The starting design was an antibody Fv directed at NifZ, a nitrogen fixation protein from Bradyrhizobium.

Target sequence: MSEPGFLKYRRGQRVKTTVDIINDGSFPNAEPDGVLLGAGVAGEIIRVAIHTDANVPIYTVDFGERLLIGCLEEEITGL

Starting design: VH: QVQLKESGPGILQPSQTLSLTCSFSGFSLTTSAMTISWIRQPSGKGLEWLAHIDGFDMKFYNPSLKSRLKISKDTSNNQVFLKITSVDTADTATYYCVQEDFAYWGQGTSVTVSS VL: DIVLTQSPGSLAVSLGQRATISCRASESDSDSSDNYIHWYQQKPGQPPKLLIYRASNLKSGIPDRFSGSGSRTDFTLTINPVEADDVATYYCQQDDDEQYTFGAGTKLEIK

Modelled complex:
């Protein structure tokens, strides 16, 4: 179980986007630099990872139909 | 569309190192927290998870096998690798690479360890 | 560590009837709300196919005669009604974020 000491969100928590989520190249079948997901869309955190180079949490959120997107803490908010 | 394909040696002898490659398309690991997992299945037996790795190089291993496993990736070529050292006949299985939540599976590659 | 007990080991069901497969997780040191259970179908010569994710979510493209339920340590896959195409082995899998554990499998046959 991954349990970093200062994580704002946890696995299983419902959240929503606070900003549009942009395709930074992680989704090669979608438009580069296009909007993957608009602000205000709800989802469930299914995994928390720590970006080893930046030492920041990345939250994998399922926004429905297994649309899985890694979000920064500031890109989401609790429901 | 997400696709994954495994490749490996087919046959090897005890004490050798098994090297497996997963080549994938339809997603990238470079900026994603998505994972690629390795799972094996001996003929007629159940499934055993071996390891997974994400785009941030976080790695997790099956504790019972951890001393023999090494997972790594080459994100520029969309590949993930697994090495299993000191193989024996118990490592004979079909090996699968699998994307996050095990929703997308490769077709598997058969590995036989023969004396 | 986590032990995942799947029952029964095999099951014979008449066409049109209900099949129920059980998956029981031992309690771990982790919070049970952090553990997900997934269900897979595997036919001979094929890789497993995801049916149900996170206990009760039906994967897109899977018929709604498949359903999942349960919480904490006790989970159930239900197939109702059973059809000939459902002959397969079914696996549950526990996902605790760091490790994945599979049940031993349940072979479904038509009687």
């Amino acid at each position: 179980m991954s349990e970093p000491g200062f994580l704002k969100y946890r696995r299983g928590q419902r959240v929503k986007t606070t900003v549009d989520i942009i395709n930074d190249g992680s989704f090669p079948n979608a438009e580069p630099d296009g909007v993957l997901l608009g602000a205000g869309v709800a989802g469930e955190i299914i995994r928390v990872a720590i970006h080893t180079d930046a030492n920041v949490p990345i939250y994998t959120v399922d926004f429905g139909e297994r649309l899985l997107i890694g979000c920064l803490e500031e890109e989401i908010t609790g429901l | 569309q997400v696709q994954l394909k495994e490749s490996g040696p087919g046959i090897l002898q005890p004490s050798q190192t098994l090297s497996l490659t997963c080549s994938f398309s339809g997603f990238s690991l470079t900026t994603s927290a998505m994972t690629i997992s390795w799972i094996r299945q001996p003929s007629g037996k159940g499934l055993e998870w071996l390891a997974h790795i994400d785009g941030f190089d976080m790695k997790f291993y099956n504790p019972s096998l951890k001393s023999r496993l090494k997972i790594s990736k080459d994100t520029s070529n969309n590949q993930v690798f697994l090495k299993i050292t000191s193989v024996d006949t118990a490592d004979t299985a079909t090996y699968y690479c699998v994307q996050e939540d095990f929703a997308y599976w490769g077709q598997g590659t058969s590995v036989t360890v023969s004396s | 560590d986590i032990v995942l007990t799947q029952s029964p080991g095999s099951l014979a069901v008449s066409l049109g009837q209900r099949a129920t497969i059980s998956c029981r997780a031992s309690e771990s040191d982790s919070d049970s709300s952090d553990n997900y259970i997934h269900w897979y179908q595997q036919k001979p010569g094929q890789p497993p196919k995801l049916l149900i994710y996170r206990a009760s979510n039906l994967k897109s493209g899977i018929p709604d005669r498949f359903s999942g339920s349960g919480s904490r340590t006790d989970f159930t896959l239900t197939i109702n009604p059973v059809e000939a195409d459902d002959v397969a082995t079914y696996y549950c899998q526990q996902d605790d974020d760091e490790q994945y554990t599979f049940g031993a499998g349940t072979k479904l046959e038509i009687k």

All structures and outcomes here were computed: a predicted interface, rather than an experiment, decided each verdict. Numbering runs sequentially along each chain, and residues without a VH or VL label belong to the target.

The Fv sat across a set of strands and their neighbouring loops, meeting three arginines. VL Asp95 formed a salt bridge with Arg11, VH Asp54 with Arg47, and VH Asp101 with Arg66. VL Tyr36 and VL Arg54 lay against Ile46, while VH Phe56 rested on His51 and Ile58.

## Candidate 1

The changes were VH T31N/F102Q and VL D34T. VH Thr31 had hydrogen-bonded to Ser26, VH Phe102 had no steady contact, and VL Asp34 had a backbone hydrogen bond to Arg11. Judged against the start, this candidate's predicted hold was firmer, and it became the current lead.

VH Gln102 hydrogen-bonded with the Arg66 backbone and leaned on Leu68, taking over contacts that VH Glu100 lost. VL Thr34 added a bond to the Arg11 backbone, while VH Asn31 only grazed the target. The new bonds probably helped, though no single change could be credited.

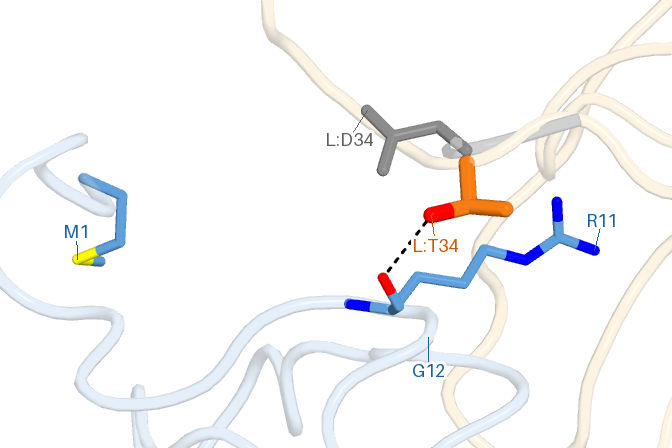
VL D34T near Arg11 and Gly12, with the old side chain gray, the new one orange and target residues blue. Dashes in these pictures mark polar contacts in a single prediction; the discussion ignores those that don't recur across predictions.

## Candidate 2

Next came VL T34S/R54H/D96L. VL Thr34 had bonded to Arg11, which VL Asp96 only brushed, and VL Arg54 had covered Ile46 and paired with Asp62. It seemed these changes left predicted affinity far lower.

No reliable pose emerged. Histidine is shorter than arginine and mostly uncharged, so losing the Asp62 salt bridge was one plausible cause.

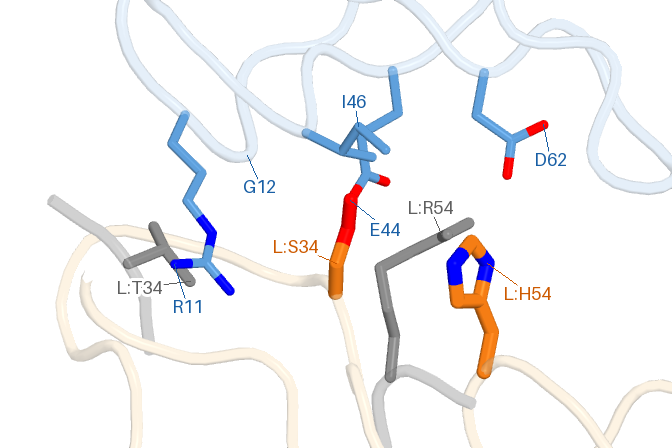
VL R54H and T34S with Arg11, Ile46 and Asp62.

## Candidate 3

This candidate combined VH T30A with VL D31H/Y36G. VH Thr30 and VL Asp31 had skimmed Ser26 and Arg10, respectively. VL Tyr36 had lain against Arg11 and Ile46 and hydrogen-bonded to Glu44 and the Ile45 backbone. The changes were predicted to make the binder far less potent than the current lead.

The complex could not be placed with confidence. Glycine offers neither a ring nor a hydroxyl, making VL Y36G the likeliest culprit.

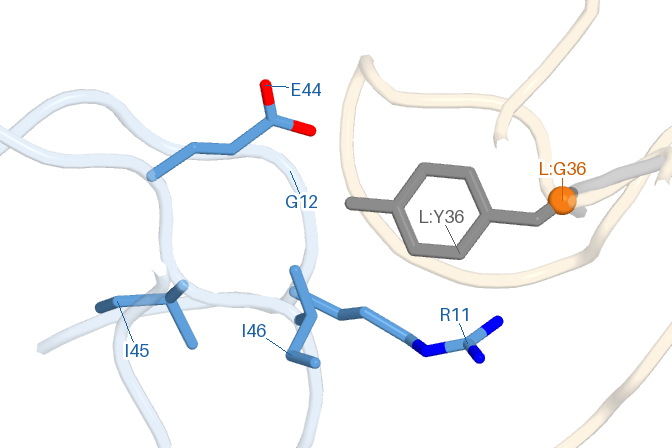
VL Y36G laid onto the earlier design's pose, beside Arg11, Glu44, Ile45 and Ile46.

## Candidate 4

In VH S32T/T35G with VL D96W, only VH Thr35 had held a definite contact, a hydrogen bond to Arg47. VH Ser32 had no steady partner, and VL Asp96 lay at the edge of Arg11. In predicted binding, the set fell far short of the current lead.

Its pose was uncertain. Removing the threonine hydroxyl, or putting a bulky ring in place of an acid near Arg11, could each have been costly.

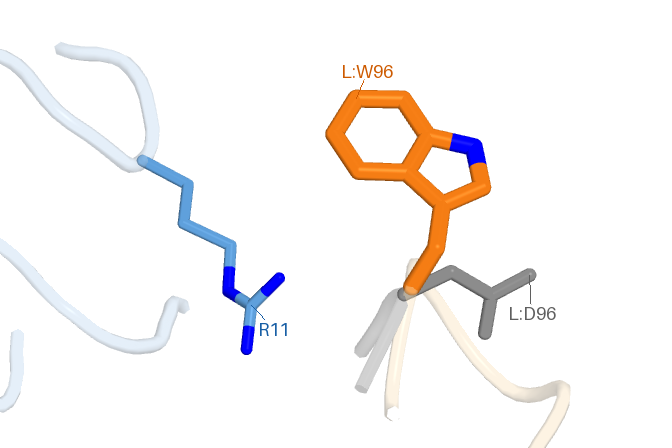
VL D96W near Arg11, laid onto the earlier design's pose.

## Candidate 5

The changes were VH D101E/Q102Y and VL K59E. In the current lead, VH Asp101 had paired with Arg47 and bonded through its backbone to Arg66. VH Gln102 had engaged Arg66 and Leu68, and VL Lys59 had lain against Arg66. The bottom line was improved predicted binding, and this became the current lead, retaining the changes from candidate 1 at VH 31 and VL 34.

VL Glu59 formed a salt bridge with Arg66, replacing a like-charge neighbour. VH Tyr102 covered Arg66 and Leu68 and bonded to both backbones. VH Glu101 gave up the Arg47 bridge but reached Leu68. Better charge matching and fuller burial around Arg66 probably contributed together.

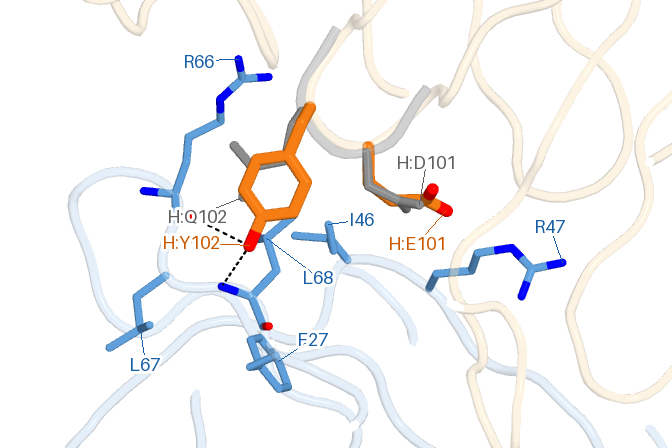
VH Q102Y and D101E with Arg47, Arg66 and Leu68.

## Candidate 6

VH Y102M and VL Y36H/R54N replaced three well-connected residues: VH Tyr102 at Arg66 and Leu68, VL Tyr36 between Arg11 and Ile46, and VL Arg54 at Asp62. Applied to the current lead, they yielded a far looser binder in the prediction.

No dependable binding arrangement was found. Both tyrosine hydroxyls and a positive charge had gone at once, so the blame could not be divided.

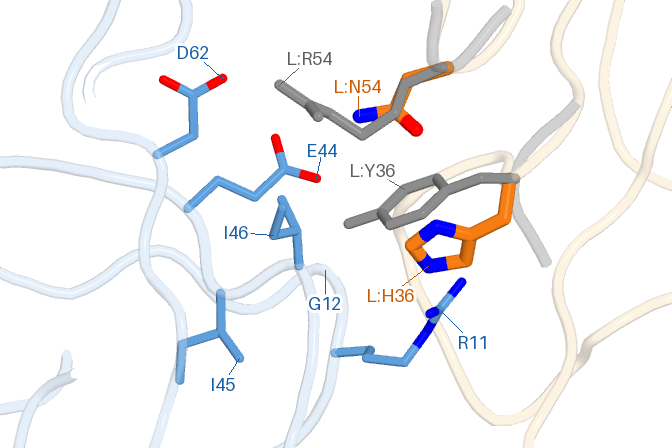
VL Y36H and R54N laid onto the earlier design's pose, near Arg11, Glu44, Ile46 and Asp62.

## Candidate 7

VH A33D was joined by VL S33D/T34E. VH Ala33 had a backbone bond to Arg47, VL Ser33 had grazed Arg11, and VL Thr34 had bonded to and rested against it. Judged against the current lead, the predicted hold was neither firmer nor looser, so the lead stayed.

VH Asp33 kept its backbone bond and reached Ile58 and Thr60. VL Glu34 touched Arg11 and Gly12 but lost the bond to the Arg11 backbone, and VL Asp33 remained peripheral. None of the new acids formed a salt bridge, and gains and losses may have cancelled.

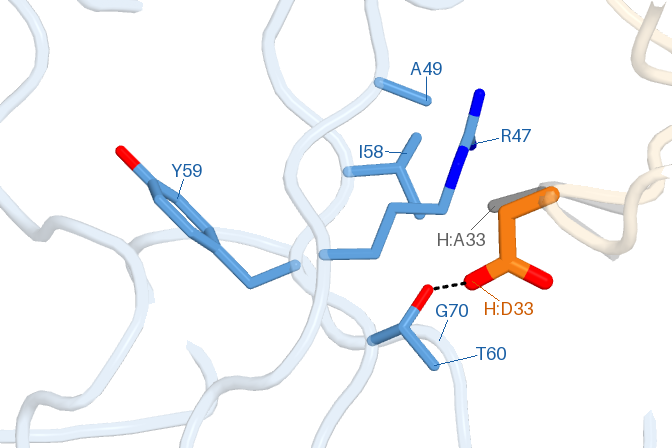
VH A33D with Arg47, Ile58 and Thr60.

## Candidate 8

VH F27Y and VL D96W/Y100G altered residues that had only skimmed Pro28, Arg11 and Arg47, respectively. They appeared to leave predicted affinity far lower.

VL Trp96 still just brushed Arg11, and the other two had no steady contact. Elsewhere, VH Ala33 and VL Thr34 lost their backbone bonds to Arg47 and Arg11. Direct contacts explained little, although the replaced residues may have supported the loops.

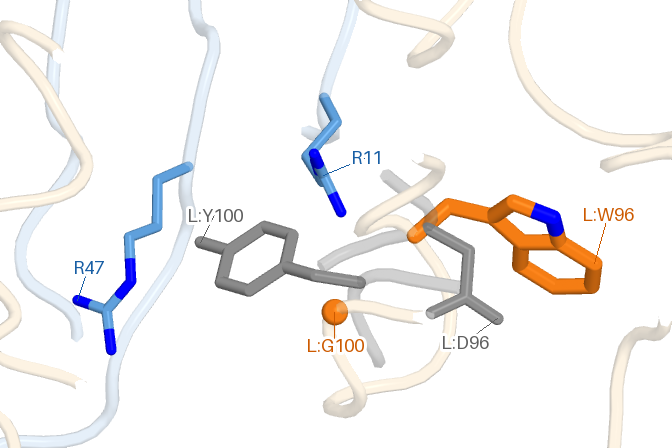
VL D96W and Y100G with Arg11 and Arg47.

## Candidate 9

This candidate carried VH N31P and VL Y53R/D97R. VH Asn31 had been peripheral, framework VL Tyr53 had rested on Arg66, and VL Asp97 on Arg11. The changes rendered the binder far less potent in the model.

VH Pro31 touched Asp24, but VL Arg53 lost steady contact and VL Arg97 only grazed Arg11 and Val48. VH Glu101 also lost its bond to Arg66. Adding positive charges beside target arginines probably caused repulsion.

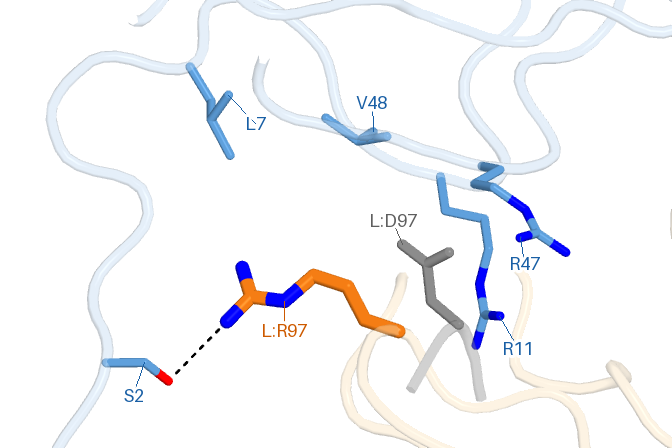
VL D97R near Arg11, Arg47 and Val48.

## Candidate 10

The changes were VH D54L/M58F/E101Y. VH Asp54 had paired with Arg47, VH Met58 had brushed Ile50, and VH Glu101 had engaged Arg66 and Leu68. The set was predicted to underperform the current lead.

VH Phe58 spread over Ala49, Ile50 and His51, and VH Tyr101 met Ile46 and Arg66. VH Leu54 still touched Arg47, but the salt bridge vanished, along with backbone bonds to Arg47, Thr52 and Arg66. Extra nonpolar contact apparently did not repay those losses.

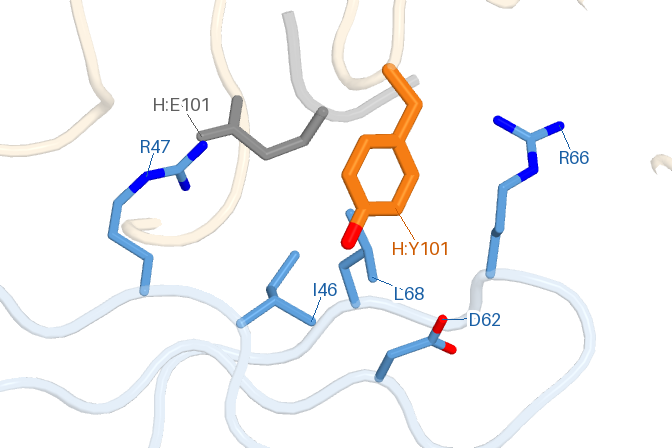
VH E101Y with Ile46, Arg66 and Leu68.

## Candidate 11

Here VH Y102R/A103I accompanied VL Y36W. VH Tyr102 had covered Arg66 and Leu68, and VH Ala103 had grazed Arg66. VL Tyr36 had lain against Arg11 and Ile46, bonding to Gly12, Glu44 and Ile45. The bottom line was much poorer predicted binding.

VH Ile103 gained contact with Arg66, but VH Arg102 kept only its backbone bond there. VL Trp36 preserved the stacking against Arg11 and Ile46 without any of tyrosine's hydrogen bonds. Those losses, plus another positive charge near Arg66, were the likely reasons.

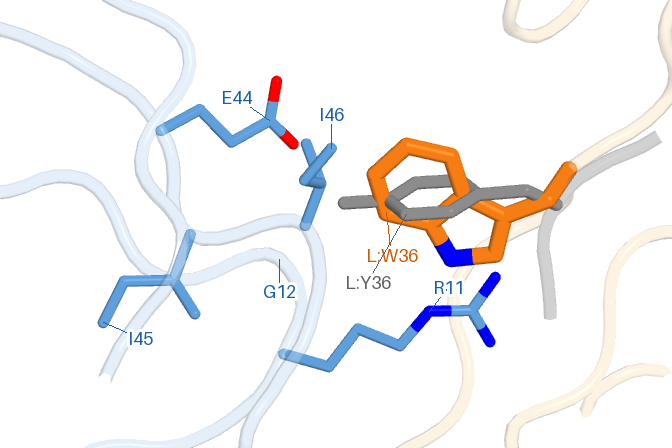
VL Y36W with Arg11, Gly12, Glu44, Ile45 and Ile46.

## Candidate 12

VH T35S/F56D was combined with VL D97P. VH Thr35 had rested on Arg47 and VL Asp97 on Arg11. VH Phe56 had covered Ile50, His51 and Ile58, with a backbone bond to Thr52. The changes yielded a far looser modelled binder.

VH Asp56 kept His51 and Thr52 but lost both isoleucines, a patch that a small charged group probably suited poorly. VH Ser35 and VL Pro97 made only faint contact, and the VH Asp54 salt bridge disappeared.

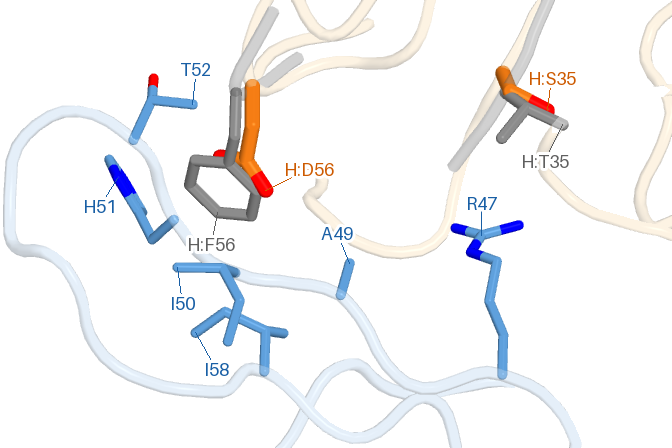
VH F56D and T35S with Arg47, Ile50, His51, Thr52 and Ile58.

## Candidate 13

The changes were VH G26S and VL D95L/Y100F. VL Asp95 had held Arg11 by a salt bridge and a backbone bond, while VH Gly26 and VL Tyr100 had skimmed Pro28 and Arg47. Judged against the current lead, the predicted hold was looser.

VH Ser26 remained marginal and VL Phe100 lost steady contact. VL Leu95 kept the backbone bond but could not pair with the arginine's charge, the most evident explanation.

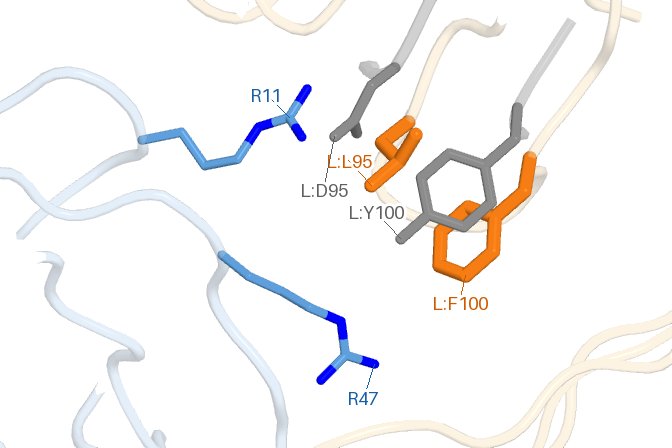
VL D95L and Y100F with Arg11 and Arg47.

## Candidate 14

VH F56I came with VL S32F/D96L. VH Phe56 had spanned the Ile50 patch, VL Ser32 had brushed Arg10 and Arg11, and VL Asp96 had brushed Arg11. Predicted affinity seemed to end up lower.

VL Phe32 gained contact with Arg10 and Gln13, while VL Leu96 stayed peripheral. VH Ile56 retained His51 and Ile58 but lost Ile50 and the Thr52 bond, suggesting that a branched side chain could not match the ring's reach.

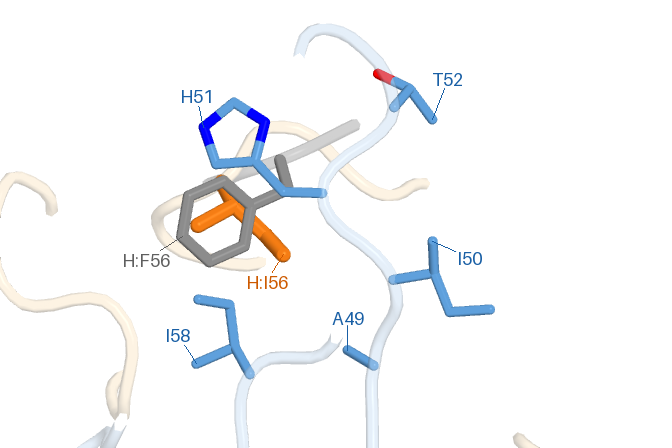
VH F56I with Ile50, His51, Thr52 and Ile58.

## Candidate 15

This candidate carried VH T30F/F56V and VL Y36W. VH Thr30 had grazed Ser26, VH Phe56 had covered the Ile50 patch, and VL Tyr36 had bonded around Glu44. The changes were expected to make the binder less potent than the current lead.

VH Phe30 gained a backbone bond to Ser26, but VH Val56 lost both isoleucines, and VL Trp36 again made no hydrogen bonds. Those losses probably outweighed the gain.

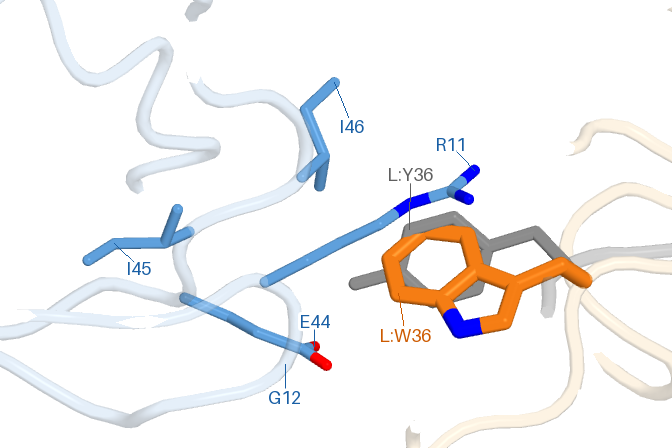
VL Y36W beside Arg11, Glu44, Ile45 and Ile46.

## What the predictions favored

Candidate 5 was the best overall, differing from the start by VH T31N/D101E/F102Y and VL D34T/K59E. Its predicted interface was moderately confident.

Final design: VH: QVQLKESGPGILQPSQTLSLTCSFSGFSLTNSAMTISWIRQPSGKGLEWLAHIDGFDMKFYNPSLKSRLKISKDTSNNQVFLKITSVDTADTATYYCVQEEYAYWGQGTSVTVSS VL: DIVLTQSPGSLAVSLGQRATISCRASESDSDSSTNYIHWYQQKPGQPPKLLIYRASNLESGIPDRFSGSGSRTDFTLTINPVEADDVATYYCQQDDDEQYTFGAGTKLEIK

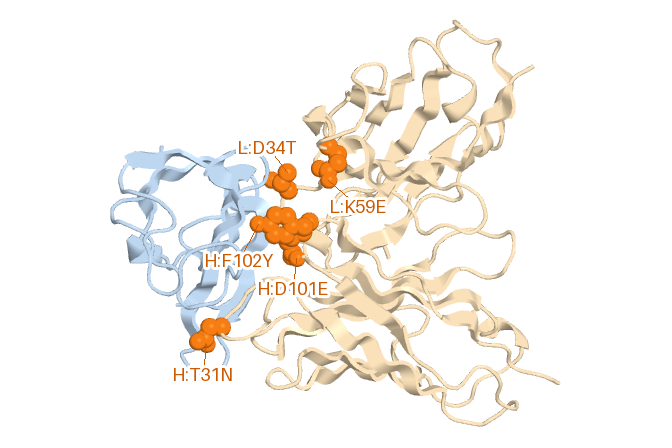
The whole final complex, with the target pale blue, the binder pale orange and side chains that differ from the start as orange spheres.

Because changes always came in groups, each positional preference is an inference. The predictions favored well-placed acids facing the target's arginines: VL Asp95 at Arg11, VH Asp54 at Arg47 and VL Glu59 at Arg66. VL Arg54 supplied the opposite charge for Asp62.

They also favored particular rings. Tyrosine at VL 36 and VH 102 combined surface contact with hydrogen bonds, VL Tyr53 rested on Arg66, and phenylalanine at VH 56 spanned Ile50, His51 and Ile58. VH Thr35, VH Glu101, VL Thr34 and VL Asp97 supported these contacts. Every candidate replacing VL Asp96 or VL Tyr100 fared worse, despite their faint contacts.

Acids at VH 33, VL 33 and VL 34 were tolerated together without benefit. The predictions argued against adding positive charge near Arg11 or Arg66, shrinking the interface rings, swapping VL Tyr36 for tryptophan, or trading salt bridges and hydrogen bonds for nonpolar bulk.